# Mutating a nanobody against a NIPSNAP domain-containing protein

The target was a NIPSNAP domain-containing protein from Flavobacteriaceae: MKIFVSILTCFLFTISGLYAQEEMKAEKYENPQWYWIVKIDFAPGKMNRAKEIIEDYFMKASEDAATPMPKMALDMTSGEYDMLVVWHMKDGIEGMNWKTSPDDVKWFQSMTKIAGSPEKAQEILNEYESYIIGSEADLGRMAW

The starting nanobody, numbered sequentially rather than by an antibody scheme: EVQLVESGGGLVQAGGSLRLSCVASGIDIEFYRLAWYRQPPGNERDWVATIRDDGTDYADSVKGRFTVSRDNAKNTLYLQMNSLEPEDTATYYCWDFDDDIWGQGTLVTVSS

Predicted starting complex, target first:
């Protein structure tokens, strides 16, 4: 029976892959594509207003600033969340090292212009945030 | 791997027209948000037009004169520029919002 060989092969595959088979080498993904996946739950009756803010302010700010937009934004018709948003991480995991990224700075400057003042831009951000009662965020790497 | 290649720029007289092309590879433009930007000599890059699944949007300075469109079969974004003015002189770039990829640009010079 191959039970001992299978157990030994699983254990030795992790070690033997480096030792017994001279072809095995350490490899990194050549061009990994990372994604930040966010699921959002909005306060009852606030989803339409939240989407208006996204369309009228956030997206226009991205155009003005030449900063990224989500790769995908879905209205969830089932499950526990209202919206699923997928962001491509152009700088990969290293992009997570920014406390405030250069794109965030440019984007907020554009928000200030579109809203009319930094105070009004902040009011719009605060309004949007007030509609979020829950969120979940995960990392994923493109499989293919 | 994603590449955007602009073409169609050149010298044109005021009041004239040009059509710029941006050929994409490594993405399928049908499913992407794409935009045209321009950089006038000695100035910063300005937004010109965006094309999305649900429509198009234009900067006030070009509205009514410029039209953005795409041909999905050729994976190509277009900018039709009519009634050109000397102020439209710039290097024009296409840009991919998802991947933050710029093309090399194509120079448009509008003479008076």
């Amino acid at each position: 029976m191959k039970i001992f060989v299978s157990i030994l092969t699983c254990f030795l595959f992790t070690i033997s892959g480096l030792y017994a088979q001279e072809e095995m080498k350490a490899e990194k993904y050549e061009n990994p594509q990372w994604y930040w996946i966010v699921k959002i739950d909005f306060a009852p009756g606030k989803m339409n207003r939240a989407k208006e803010i996204i369309e009228d302010y956030f997206m226009k700010a991205s155009e003005d600033a030449a900063t990224p937009m989500p790769k995908m934004a879905l209205d969830m018709t089932s499950g526990e969340y209202d919206m699923l948003v997928v962001w491509h991480m152009k700088d990969g995991i290293e992009g997570m090292n920014w406390k405030t990224s250069p794109d965030d700075v440019k984007w907020f400057q554009s928000m200030t212009k579109i809203a009319g003042s930094p105070e009004k831009a902040q009011e719009i951000l605060n309004e949007y945030e007030s509609y979020i009662i829950g969120s979940e965020a995960d990392l994923g790497r493109m499989a293919w | 791997e994603v590449q955007l290649v602009e073409s169609g720029g050149g010298l044109v007289q005021a009041g004239g027209s040009l059509r710029l092309s941006c050929v994409a590879s490594g993405i399928d433009i049908e499913f992407y948000r794409l935009a045209w930007y321009r950089q006038p000599p000695g100035n910063e890059r300005d937004w010109v037009a965006t094309i999305r699944d649900d429509g198009t949007d234009y900067a006030d300075s070009v509205k009514g004169r410029f039209t953005v469109s795409r041909d999905n079969a050729k994976n190509t974004l277009y900018l039709q520029m009519n009634s050109l003015e000397p102020e439209d002189t710039a290097t024009y770039y296409c840009w991919d919002f998802d991947d933050d990829i710029w093309g090399q640009g194509t120079l448009v010079t509008v003479s008076s």

All structures and binding changes described here were computed predictions, not laboratory observations.

## CDR3 and CDR1 along target M69 to K71

Round 1 introduced D98I in the binder's CDR3 and was predicted to be very helpful. The aspartate had rested against target K71, with a hydrogen bond from its backbone to target H88. Isoleucine kept the K71 contact, although the H88 bond disappeared, as did one between binder Y32 and K71. Lysine has a long hydrocarbon stem, which may have suited a nonpolar neighbor better than a carboxylate. The mutant became the baseline, the design on which further mutations were made.

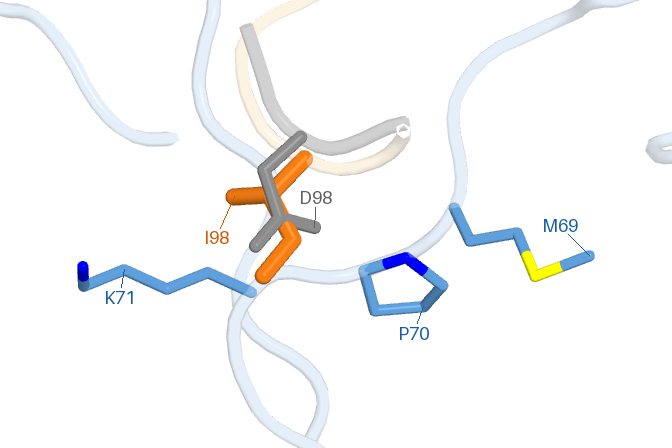
D98I beside target M69, P70 and K71, with the old side chain in gray, the new one in orange and target residues in blue. Only one of the repeated predictions is pictured each time, with dashes for its possible hydrogen bonds; the description keeps to bonds found in a majority of the models.

In round 2, the adjacent mutation F97K was predicted to be very harmful. Binder F97 had lain against target E63 and M69, with a hydrogen bond joining its backbone to that of M69. The lysine could not be placed reliably, so loss of aromatic packing was only a plausible explanation. F97 stayed.

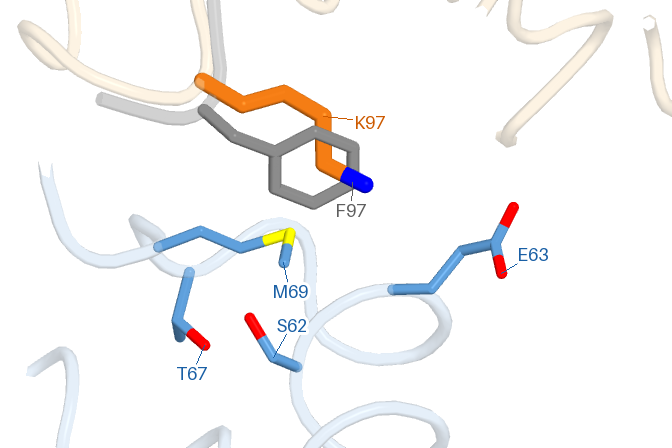
F97K with target S62, E63, T67 and M69.

Round 3 made R33K in CDR1, a helpful change according to the prediction. In the baseline, arginine had simply leaned on target M69. Lysine did so too, and also hydrogen-bonded to the backbone of target P70 and K71, while binder Y37 gained contact with target E63. The shorter side chain may have placed its charge better for the backbone carbonyls. R33K joined D98I in the baseline.

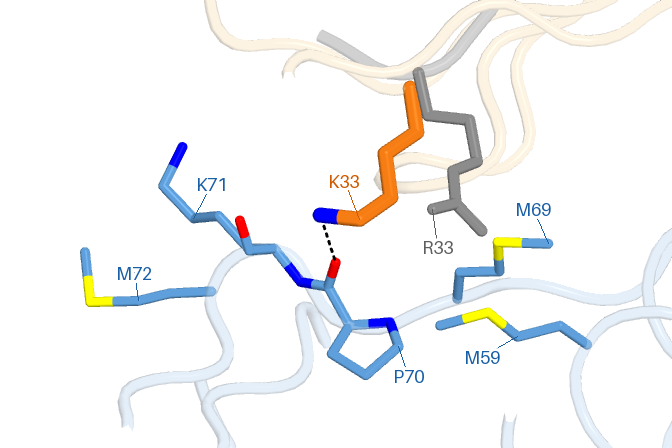
R33K among target M59, M69, P70, K71 and M72.

F97L, back in CDR3, was predicted to be harmful in round 4. Leucine preserved both the packing and the backbone bond with target M69 but no longer reached target E63. Binder K33 also lost its contacts with target M69 and P70, and binder Y37 its packing on E63, although binder D100 now met target P68. A smaller hydrophobic group apparently could not stand in for the ring, and the mutation was dropped.

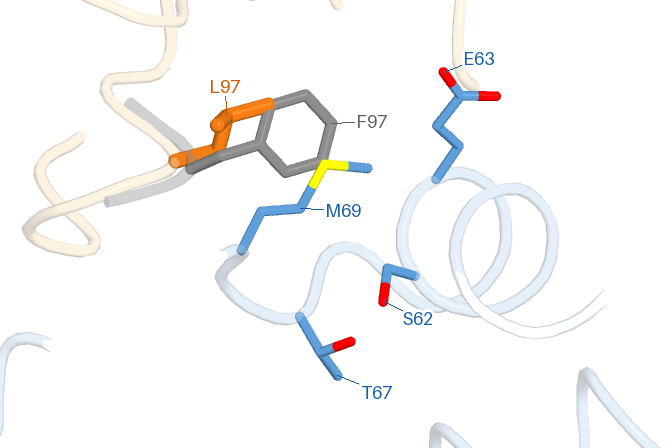
F97L with target S62, E63, T67 and M69.

## CDR3 beside target P68, H88 and K90

For round 5, D100Q was predicted to be helpful. The binder's aspartate had touched target K90 and formed a salt bridge with it, but it also sat near the negative charge of target D103. Glutamine gave up the bridge and lay against target P68 and K90, while binder W95 lost contact with target T67. Relief from repulsion, together with the added packing, may have outweighed those losses. The baseline now carried R33K/D98I/D100Q.

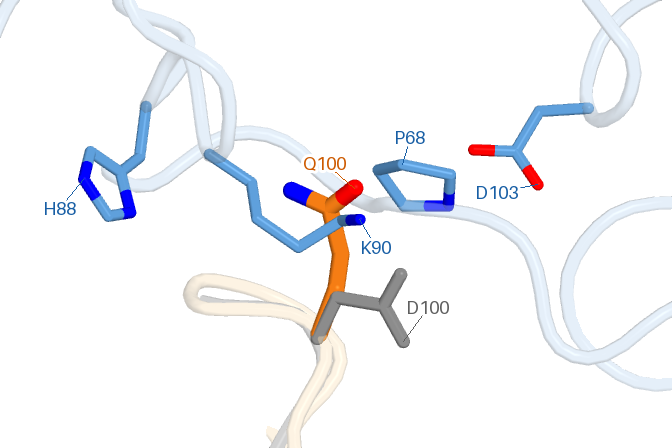
D100Q near target P68, H88, K90 and D103.

Round 6 tried Q100E, which was predicted to be harmless but brought no gain. Glutamate kept the contacts with target P68 and K90 while returning a negative charge to the vicinity of target D103. This qualified the previous explanation: the longer side chain's reach probably mattered more than removal of the charge. Q100 was retained.

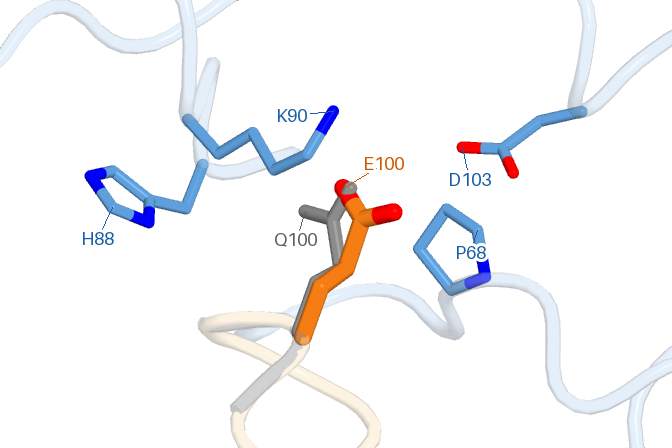
Q100E near target P68, H88, K90 and D103.

D99S followed in round 7 and was predicted to be harmful. Binder D99 had nestled against target H88 and hydrogen-bonded to it, whereas serine only grazed target H88 and K90. Hydrogen bonds returned between binder Y32 and target K71 and between the binder's I98 backbone and H88, evidently without making up the difference. Serine was probably too short to engage the histidine, and D99 stayed.

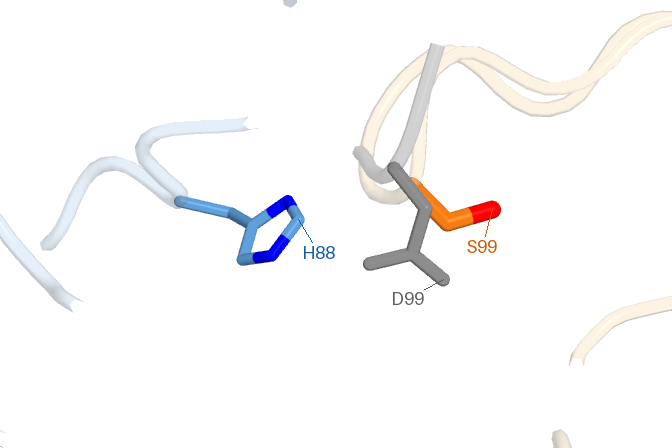
D99S beside target H88.

## CDR3 and CDR2 around target E63

The prediction for F97S in round 8 was that it would be very harmful. Serine held on to the backbone bond and some packing with target M69, but the contact with target E63 vanished, along with the salt bridge from binder D57 to target K60. Since leucine and serine both kept the backbone bond, phenylalanine's advantage seemed to lie in its broad ring. The baseline was unchanged.

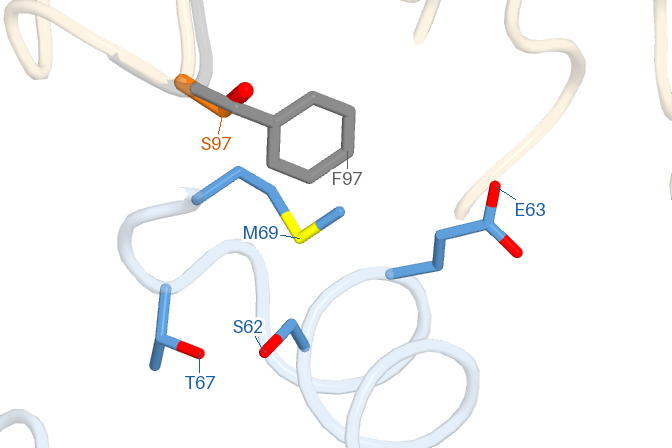
F97S with target S62, E63, T67 and M69.

Round 9 placed T50K in CDR2, with a strongly harmful predicted effect. Threonine had sat against target E63 and hydrogen-bonded to it. Lysine also touched E63 and formed a salt bridge, so the contacts alone did not explain the loss. Fitting a long, charged side chain into a threonine's space may have cost more than the bridge returned. It was not kept.

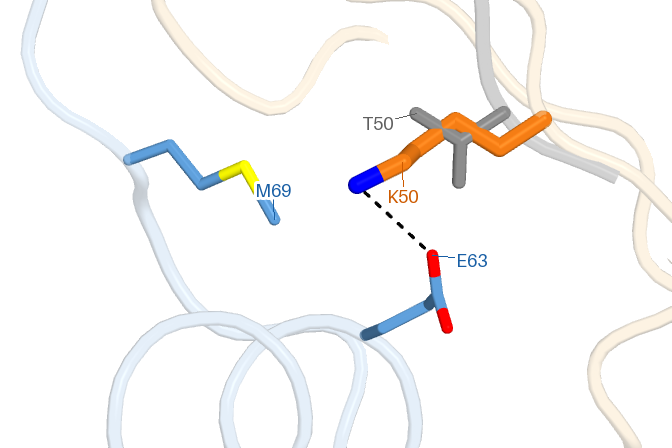
T50K beside target E63 and M69.

T50F, in round 10, was likewise predicted to be very harmful. The ring contacted target E63 and M69 but could not supply threonine's hydrogen bond to E63. Two large replacements of quite different chemistry had fared badly, suggesting that this position favored a small polar residue. T50 remained.

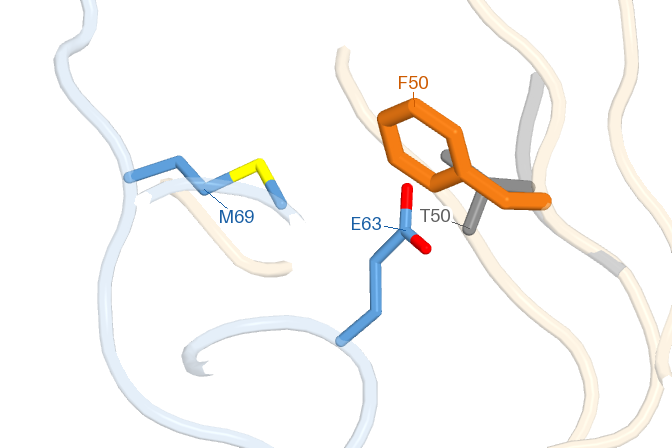
T50F beside target E63 and M69.

## The loops facing target M59, K60, K71 and H88

In round 11, D57Y in CDR2 was predicted to be neutral. The aspartate had formed a salt bridge with target K60 while lying close to the like charge of target E63. Tyrosine had neither interaction and only brushed E63. Losing an attraction and a repulsion together may have roughly cancelled out, and the baseline kept D57.

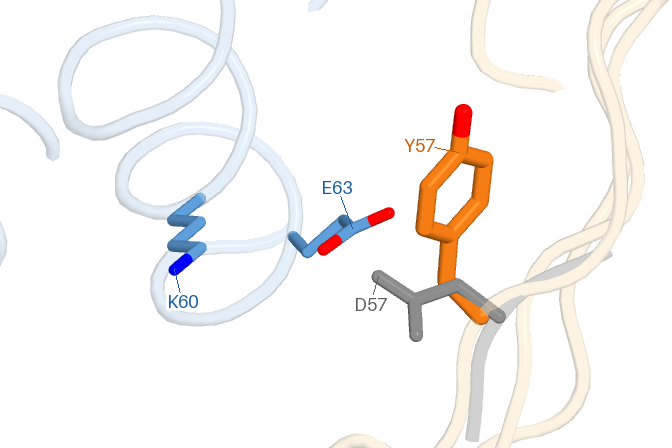
D57Y near target K60 and E63.

Round 12 made Y32W in CDR1, a harmless swap by prediction. Tyrosine had only a glancing contact with target K71 in the baseline, and so did tryptophan. The larger ring apparently found nothing more to engage and was not adopted.

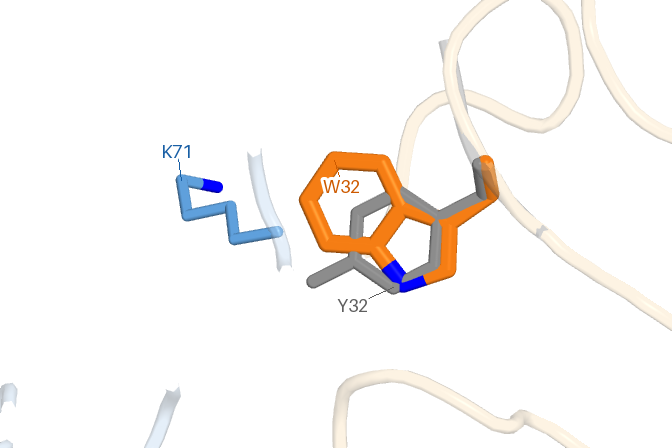
Y32W beside target K71.

D57W was predicted to be harmless in round 13. Tryptophan gave up both the bridge to target K60 and the repulsion from target E63, and it scarcely reached target E55 and E63. As with tyrosine, there seemed to be room for bulk but no reward for it, so D57 stayed.

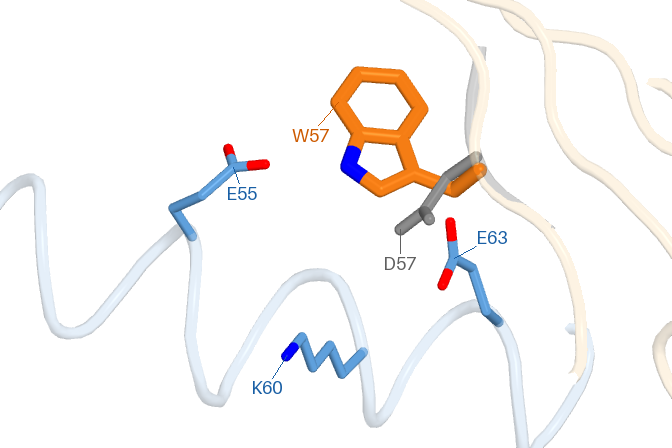
D57W near target E55, K60 and E63.

Round 14 returned to CDR3 with D99Q, which was predicted to be harmful. Glutamine traded the aspartate's hydrogen bond and packing with target H88 for faint contacts with target Q33 and H88. The bonds from binder Y32 and I98 reappeared, as they had with serine. Both a shorter and a longer neutral residue had now fallen short, pointing to aspartate's charge, shape or both, and it was retained.

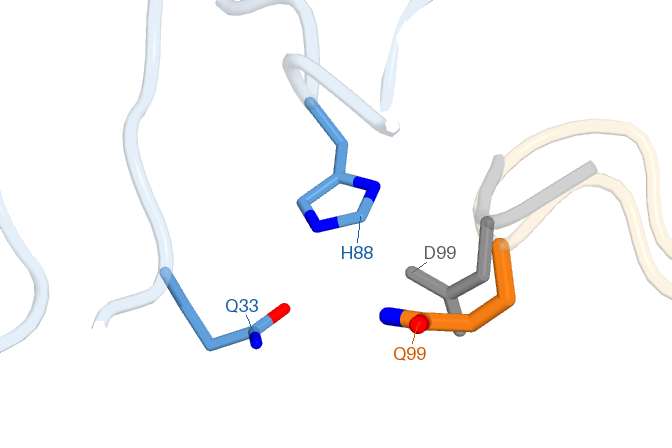
D99Q near target Q33 and H88.

In round 15, R52F in CDR2 was predicted to make no real difference. Arginine had rested on target M59, and its salt bridge to target E63 in the starting design was already absent from the baseline. Phenylalanine touched both M59 and target M69. Either side chain seemed able to cover M59, and the added contact brought no clear benefit, so R52 remained.

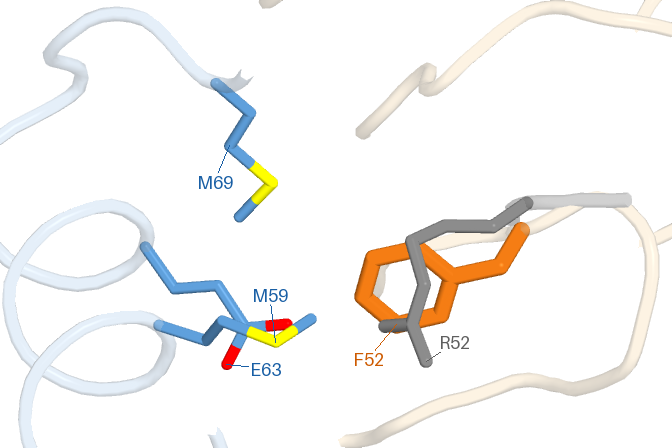
R52F among target M59, E63 and M69.

## The whole interface

The best design, R33K/D98I/D100Q, had a confidently modelled interface and was predicted to bind far better than the starting nanobody: EVQLVESGGGLVQAGGSLRLSCVASGIDIEFYKLAWYRQPPGNERDWVATIRDDGTDYADSVKGRFTVSRDNAKNTLYLQMNSLEPEDTATYYCWDFIDQIWGQGTLVTVSS

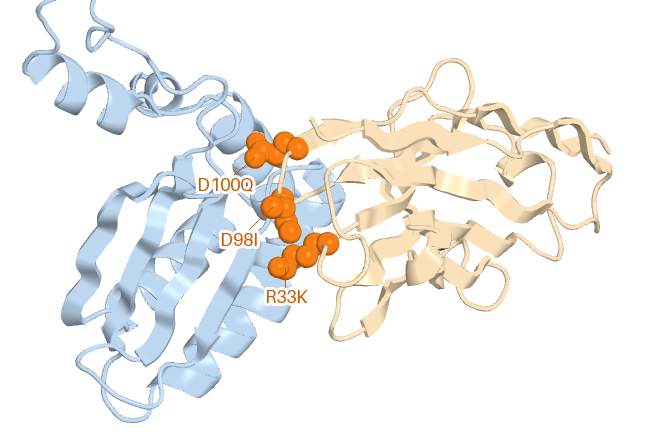
The final complex, with the target in pale blue, the binder in pale orange and the side chains of R33K/D98I/D100Q as orange spheres.

The predictions favored a binder that held target E63 and M69 with a phenylalanine ring at position 97, met E63 with a small hydrogen-bonding threonine at 50, and engaged target H88 with aspartate at 99. Gains came from nonpolar isoleucine at 98 against target K71, lysine at 33 directed at the backbone of target P70, and a side chain at 100 long enough to lie on target P68 and K90, whether glutamine or glutamate. Binder Y37, W47, W95 and W102 provided aromatic contacts around target E63 and A66, but their importance went untested.

Binder positions 32, 52 and 57 tolerated the aromatic replacements tried, without benefit. The changes to avoid, according to the predictions, were removing the ring at 97, putting a large residue at 50 and exchanging D99 for a neutral polar residue.